# Designing a minibinder against an Acidaminococcaceae Hpt domain

The target is an Hpt domain-containing protein from Acidaminococcaceae.

Target sequence: MLSMESLKEYGVKTNEGLARCCNMEAFYFKMITASVNDANFDKLGKALEAKDLKEAFEAAHALKGVAGNLALDPLYDAICEIVEPLRAGEDRDYTEAYKKVTDARDRLIAII

Starting binder sequence: SNEEQFKLGVKQMNKLLKSLTKEEKKDFDEALKEVFDNPGLSLEEIIKIFKDKLKMDKKDKEEFIKKLEKKGVFQFIVKVANSLQ

Predicted complex (target, then binder):
């Protein structure tokens, strides 16, 4: 169940995220729920499968912005680990890095 | 950009919320919850929810609702409610 307590247990800086949502709890929870359904999660996965590193970077960069604005630190940190090699254009195996991103998202989904 | 439009909407809503008591802010949050829990509401239905939830004096409420309308806050709330497209 989504709550300030469950978000803190997940690792969210709730004060920072709430402040970016007018200190309105309903607004903040609505934005968090929207964030885990962001189309860029699937776009990132498909781009990595296609080895389209430019599209993968764009998707990861969009996700970084979303997670950062909502202070979703565990998700944000996982995204940062994949976004920097993609920014550099590194042709590497991204399976583990992508799994860290989806695992962080799935743990957040589990408390919604 | 969508991010800049979001930040502007947040700024406008914060500005108007500063005039509210702690209790009135709680009522505002409860109105937001009802709006976000009921997808597909019209603008008029959303305004009615806020009128019903806000317990301030009738004259002050009408003035506050008019300010929300004039500053585009209800339109911003609709956009947030539908931002999952």
């Amino acid at each position: 169940m989504l709550s300030m307590e469950s978000l803190k247990e997940y690792g969210v800086k709730t004060n920072e995220g709430l402040a970016r949502c007018c200190n309105m709890e309903a607004f903040y929870f609505k934005m968090i729920t929207a964030s885990v359904n962001d189309a860029n999660f699937d776009k990132l996965g498909k781009a990595l499968e296609a080895k389209d590193l430019k599209e993968a970077f764009e998707a990861a960069h969009a996700l970084k912005g979303v997670a950062g604005n909502l202070a979703l630190d565990p998700l944000y940190d996982a995204i940062c680990e994949i976004v920097e090699p993609l920014r550099a254009g590194e042709d590497r195996d991204y399976t583990e890095a992508y799994k860290k991103v989806t695992d962080a998202r799935d743990r957040l989904i589990a408390i919604i | 950009s969508n991010e800049e439009q979001f930040k502007l909407g947040v700024k406008q809503m914060n500005k108007l919320l500063k005039s509210l008591t702690k209790e009135e802010k709680k009522d505002f949050d409860e109105a937001l919850k009802e709006v976000f829990d009921n997808p597909g509401l019209s603008l008029e239905e959303i305004i009615k929810i806020f009128k019903d939830k806000l317990k301030m004096d009738k004259k002050d409420k009408e003035e506050f609702i008019k300010k929300l309308e004039k500053k585009g806050v209800f339109q911003f709330i609709v956009k947030v409610a539908n931002s999952l497209q």

All structures and binding effects here are model predictions, and experiments might show something different.

## Helix 2 beside target Ala26

Step 1. In silico, Lys33Ser should lower affinity for the target. Lys33, on the binder's second helix, only grazes target Ala26, and serine does the same. The visible change lies a helical turn away, where binder Asp29 stops packing against target Glu25. The long, positively charged lysine may help to settle these acidic residues next to each other, which a short, neutral serine could not do. The starting design remains the incumbent, the best design so far and the one on which the next substitution is made.

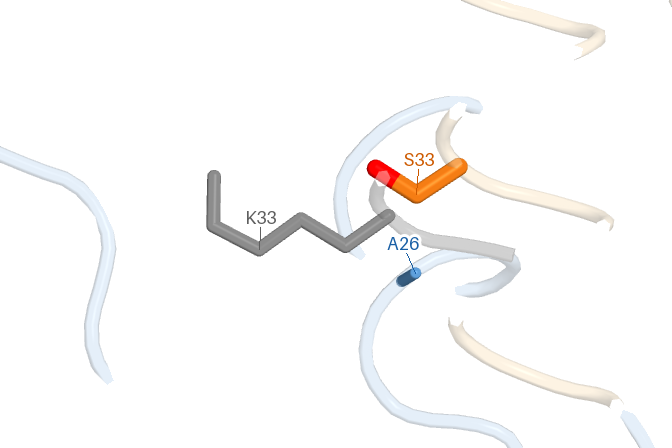
Lys33Ser beside target Ala26, with the old side chain in gray, the new one in orange and target residues in blue. Dashes in these pictures mark polar contacts in a single prediction; a bond that most other predictions lack is treated as absent in the text.

## Helix 1 against target Cys22, Phe27 and Met31

Step 2. With Phe6Asn, predicted binding goes down sharply. In the incumbent, Phe6 on the first helix lies against target Phe27 and Met31, an aromatic ring and a flexible thioether that both suit a nonpolar partner. The asparagine variant has no reliably modelled complex, so its contacts cannot be read. A small polar amide probably leaves this hydrophobic patch poorly covered. Phe6 stays.

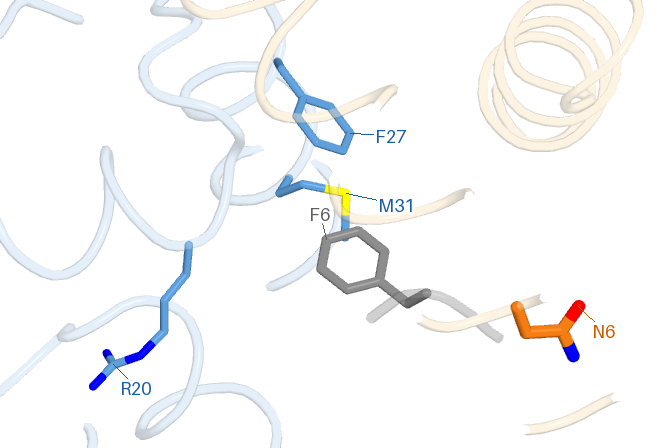
Phe6Asn, with the variant overlaid on the earlier pose, near target Arg20, Phe27 and Met31.

Step 3. In the model, Asn14Val renders the binder far less sticky toward the target. Binder Asn14 rests against Cys22 in a target loop, and with valine the binder no longer docks with any confidence. A nonpolar side chain might seem a good match for cysteine, but valine branches at its beta carbon, close to the backbone, and has no amide. Either its shape or the lost polarity could be responsible, and the substitution is dropped.

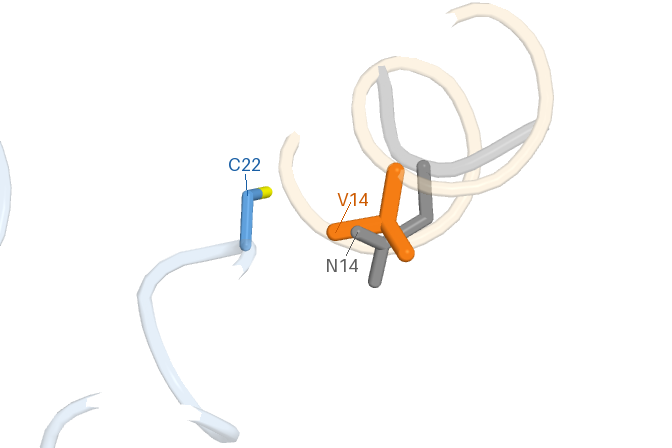
Asn14Val superimposed on the earlier pose, next to target Cys22.

## Helix 2 along target Met24 to Lys30

Step 4. Asp29Val is computed to lower affinity for the target by a large margin. Binder Asp29 packs against target Met24 and Glu25 and hydrogen bonds to the backbone of Glu25 and Ala26, where a target helix emerges from the loop. Backbone groups at the start of a helix often lack partners within it and welcome a short polar side chain. Valine offers no side-chain hydrogen bonds, which plausibly explains why no dependable pose emerges for it. The incumbent is unchanged.

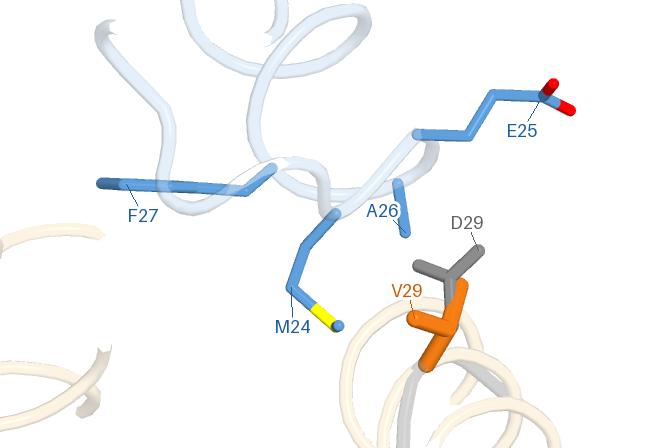
Asp29Val placed on the earlier pose, with target Met24, Glu25, Ala26 and Phe27.

Step 5. For Leu32Ile, modelled binding falls steeply. Leu32 on the second helix sits against target Met24, whereas the isoleucine variant cannot be placed on the target with confidence. The two side chains have the same size and similar hydrophobicity, so the likely difference is shape. Isoleucine branches nearer the backbone, which changes its reach and makes it somewhat less comfortable in a helix. Leucine is retained.

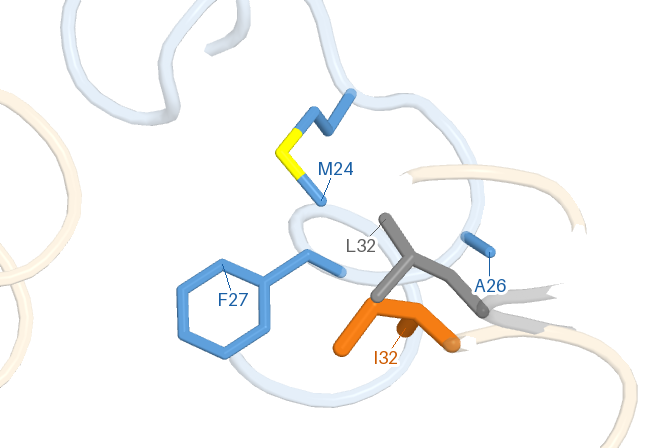
Leu32Ile near target Met24, Ala26 and Phe27.

Step 6. Leu32Trp is predicted to leave the binder much less sticky toward the target. Here leucine's contact with target Met24 is handed to a broad, rigid indole, and again the complex is too uncertain to interpret. Aromatic rings often pair well with methionine, but there may be no room for one this large. Taken with isoleucine, the result suggests that position 32 needs a particular fit as well as a nonpolar surface. The incumbent keeps Leu32.

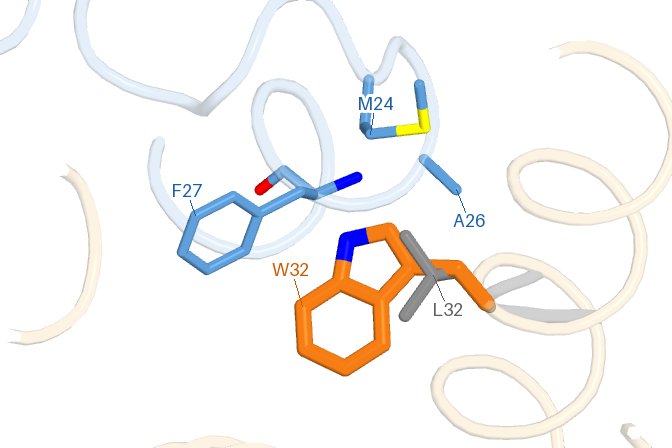
Leu32Trp overlaid on the earlier pose, beside target Met24, Ala26 and Phe27.

Step 7. In silico, Phe36His should weaken binding greatly. Binder Phe36 lies across target Ala26, Phe27 and Lys30, where it can meet a methyl group, another ring and the hydrocarbon stem of a lysine. The histidine variant yields no trustworthy pose. Histidine is also flat and aromatic, but it is smaller and considerably more polar, so it probably makes a poor cover for this surface. It is not carried forward.

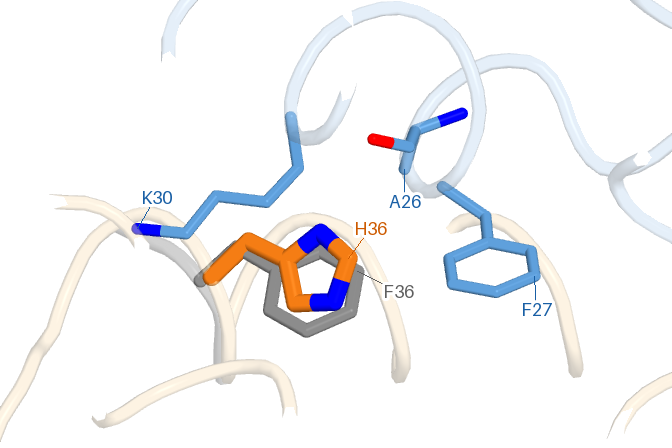
Phe36His set onto the earlier pose, facing target Ala26, Phe27 and Lys30.

Step 8. With Asp29Asn, predicted binding goes up. Asparagine keeps the hydrogen bonds to the backbone of target Glu25 and Ala26. It gives up aspartate's packing against Met24 and Glu25, while binder Lys25 now comes to rest on target Met24. One reasonable reading is that the amide preserves the backbone pairing while removing a negative charge close to the target's glutamate. Valine removes that charge too, but cannot make the hydrogen bonds, so neutrality alone appears insufficient. The Asp29Asn variant becomes the incumbent.

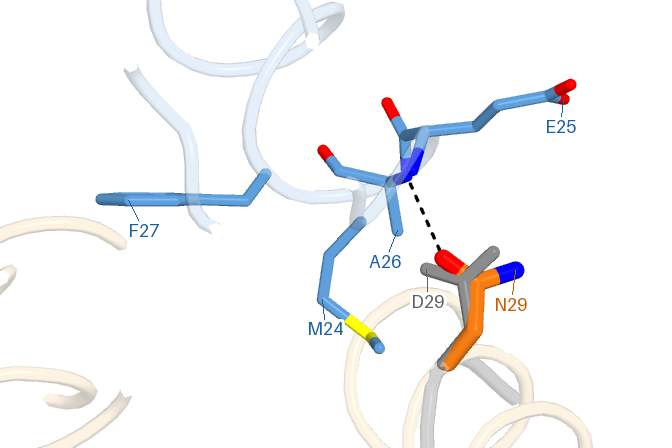
Asp29Asn alongside target Met24, Glu25, Ala26 and Phe27.

Step 9. In the model, Lys33Arg makes the binder about as sticky toward the target as before. Like lysine, arginine only brushes target Ala26. It keeps the length and positive charge that serine lacks, which fits the idea that these properties matter more here than the faint direct contact, although serine was tested before Asn29 was in place. With no clear gain, the incumbent retains Lys33.

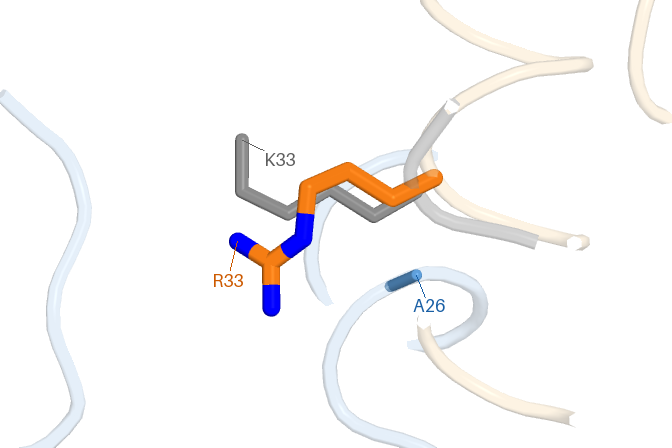
Lys33Arg next to target Ala26.

## Helices 5 and 2 around target Phe27

Step 10. Val80Trp is expected to lower affinity for the target markedly. In the incumbent, Val80 on the fifth helix touches target Phe27 and Lys30. Tryptophan still meets Phe27 but loses Lys30, and binder Val10 on the first helix also loses its contact with Phe27. Several binder helices converge on that one target ring, so an oversized side chain on one probably disturbs the seating of another. The substitution is discarded.

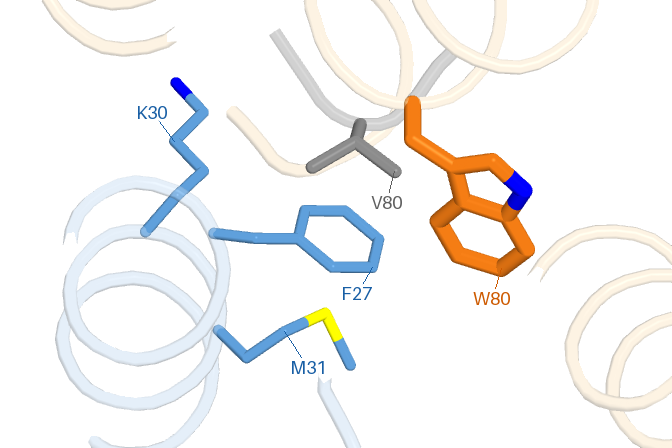
Val80Trp with target Phe27, Lys30 and Met31.

Step 11. For Phe36Tyr, computed binding goes down. Tyrosine packs against target Ala26, Phe27 and Lys30 just as phenylalanine does, so the contacts do not explain the loss. The added hydroxyl may give up contact with water without finding a good partner. Histidine and tyrosine both bring polarity into this ring and both fare worse in the predictions, though tyrosine at least preserves the pose. Phe36 remains.

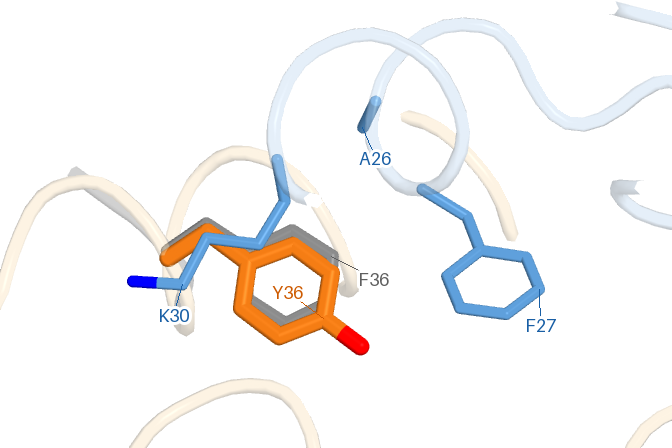
Phe36Tyr against target Ala26, Phe27 and Lys30.

Step 12. Val80Ile renders the modelled binder stickier toward the target. Valine touches target Phe27 and Lys30, while isoleucine keeps Phe27 and trades Lys30 for Met31. Its extra carbon seems to extend the side chain just far enough to reach a fully nonpolar neighbour, without the disruption seen with tryptophan. The incumbent now carries Asp29Asn/Val80Ile.

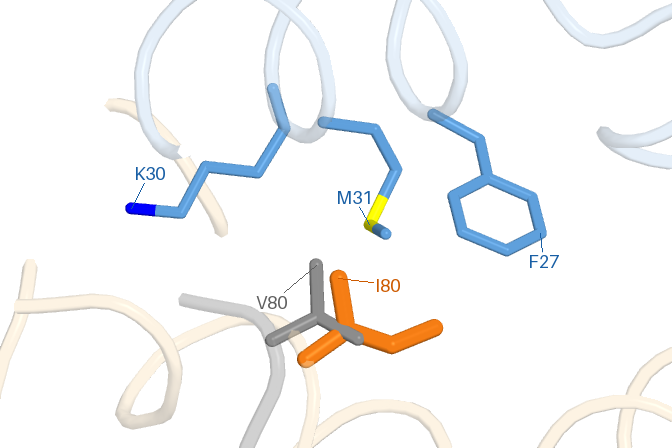
Val80Ile beside target Phe27, Lys30 and Met31.

Step 13. In silico, Ile80Thr should reduce affinity for the target. Threonine maintains the contact with target Phe27 but no longer reaches Met31. It is beta-branched like isoleucine, yet shorter, and it presents a hydroxyl to a hydrophobic surface. The variants at position 80 together point to a medium-sized nonpolar side chain, long enough for Met31 and compact enough to share Phe27 with its neighbours. Ile80 is kept.

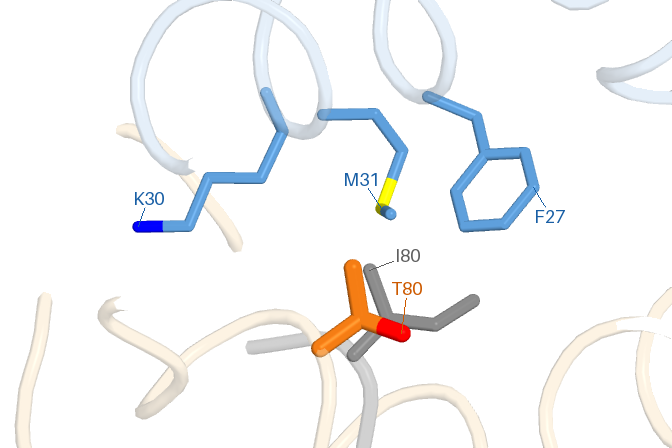
Ile80Thr near target Phe27, Lys30 and Met31.

## The margins of the interface

Step 14. With Lys15Glu, predicted binding stays about where it is. Binder position 15 is on the first helix, directly after Asn14, but neither lysine nor glutamate makes a persistent contact with the target. The side chain presumably points toward solvent, where even a charge reversal has little effect. The incumbent continues with Lys15.

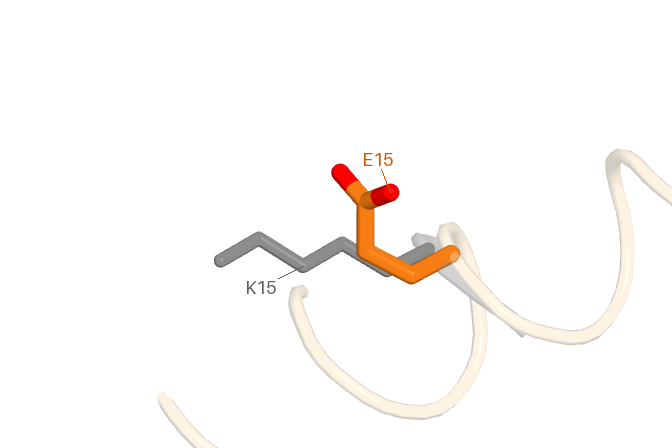
Lys15Glu, with no target residue near enough to be drawn.

Step 15. In the model, Gln85Leu makes the binder stickier toward the target. Position 85 is the binder's C-terminal residue, in the short tail after the fifth helix. Neither glutamine nor leucine holds a steady contact with the target, so the contacts leave this gain unexplained. Leucine might steady the end of the helix that carries Ile80, but that is conjecture. The incumbent becomes Asp29Asn/Val80Ile/Gln85Leu.

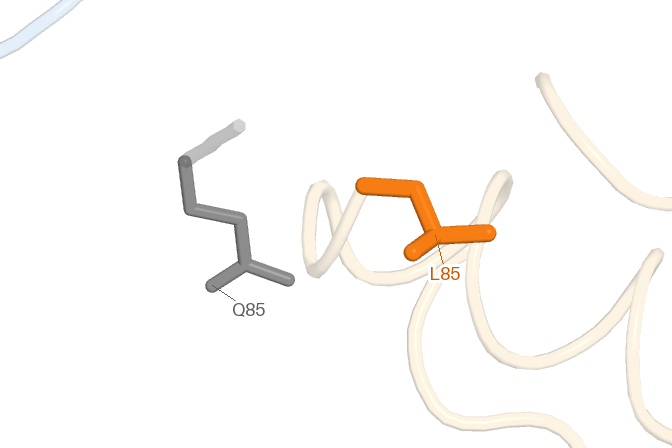
Gln85Leu, with the old binder overlaid on the new pose and no target residue close enough to show.

## Helix 1 at target Phe27 and Met31

Step 16. Phe6Tyr is predicted to lower affinity for the target drastically. Binder Phe6 still lies against target Phe27 and Met31 in the incumbent, and adding a hydroxyl to its ring leaves no convincing docked pose. The hydroxyl may crowd the site or be buried without a hydrogen-bond partner. Since asparagine also causes a large predicted loss, this position appears to favor a wholly nonpolar ring. The incumbent stands.

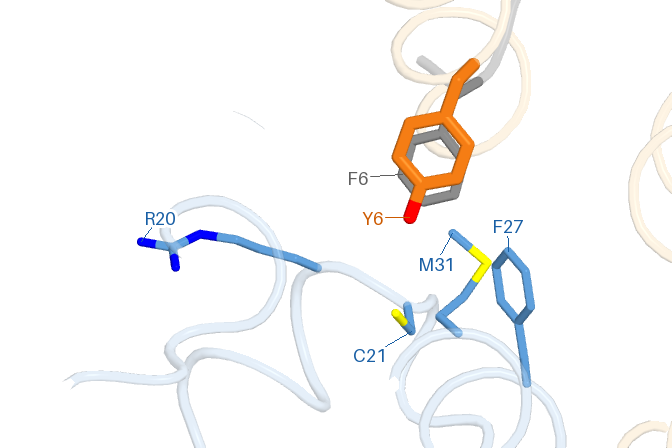
Phe6Tyr among target Arg20, Cys21, Phe27 and Met31.

## The resulting complex

The best design overall carries Asp29Asn/Val80Ile/Gln85Leu. It is predicted to bind far better than the starting design, and its interface is modelled with confidence.

Final binder sequence: SNEEQFKLGVKQMNKLLKSLTKEEKKDFNEALKEVFDNPGLSLEEIIKIFKDKLKMDKKDKEEFIKKLEKKGVFQFIVKIANSLL

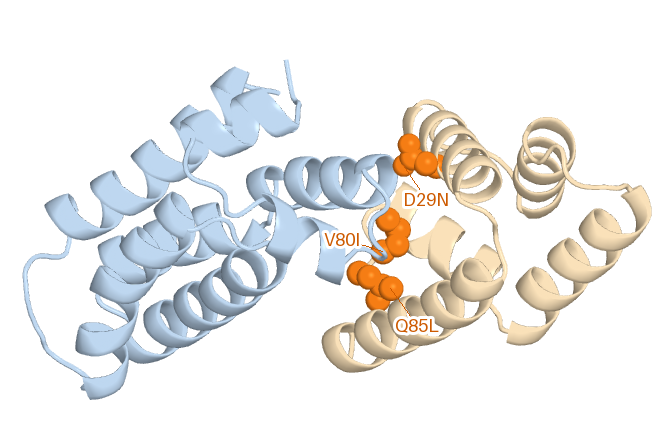
The whole final complex, with the target in pale blue, the binder in pale orange and the side chains that differ from the start as orange spheres.

## What this target wants from a binder

The predictions favor a close-fitting nonpolar surround for target Phe27, supplied by binder Phe6, Val10, Phe36, Phe76 and Ile80. Phe6 and Ile80 also cover target Met31, while Phe36 extends to Ala26 and Lys30, and the backbone of binder Ala81 hydrogen bonds to that lysine. Phenylalanine is preferred over every alternative tried at positions 6 and 36, and isoleucine at position 80.

Along the target loop, binder Val10, Met13 and Asn14 meet Cys22, and binder Leu17, Lys25 and Leu32 meet Met24. The predictions favor keeping Asn14 and Leu32. At position 29 they favor a short, neutral side chain that can hydrogen bond to the backbone of target Glu25 and Ala26, as asparagine does. A long basic residue suits position 33, position 15 tolerates either charge, and leucine at position 85 helps for reasons that remain unclear.

The changes to avoid, on these predictions, are polar replacements at positions 6, 36 and 80, even one as small as an added hydroxyl, and tryptophan at 32 or 80. The beta-branched residues tried at 14, 29 and 32 are also disfavored, as is shortening position 33 to serine.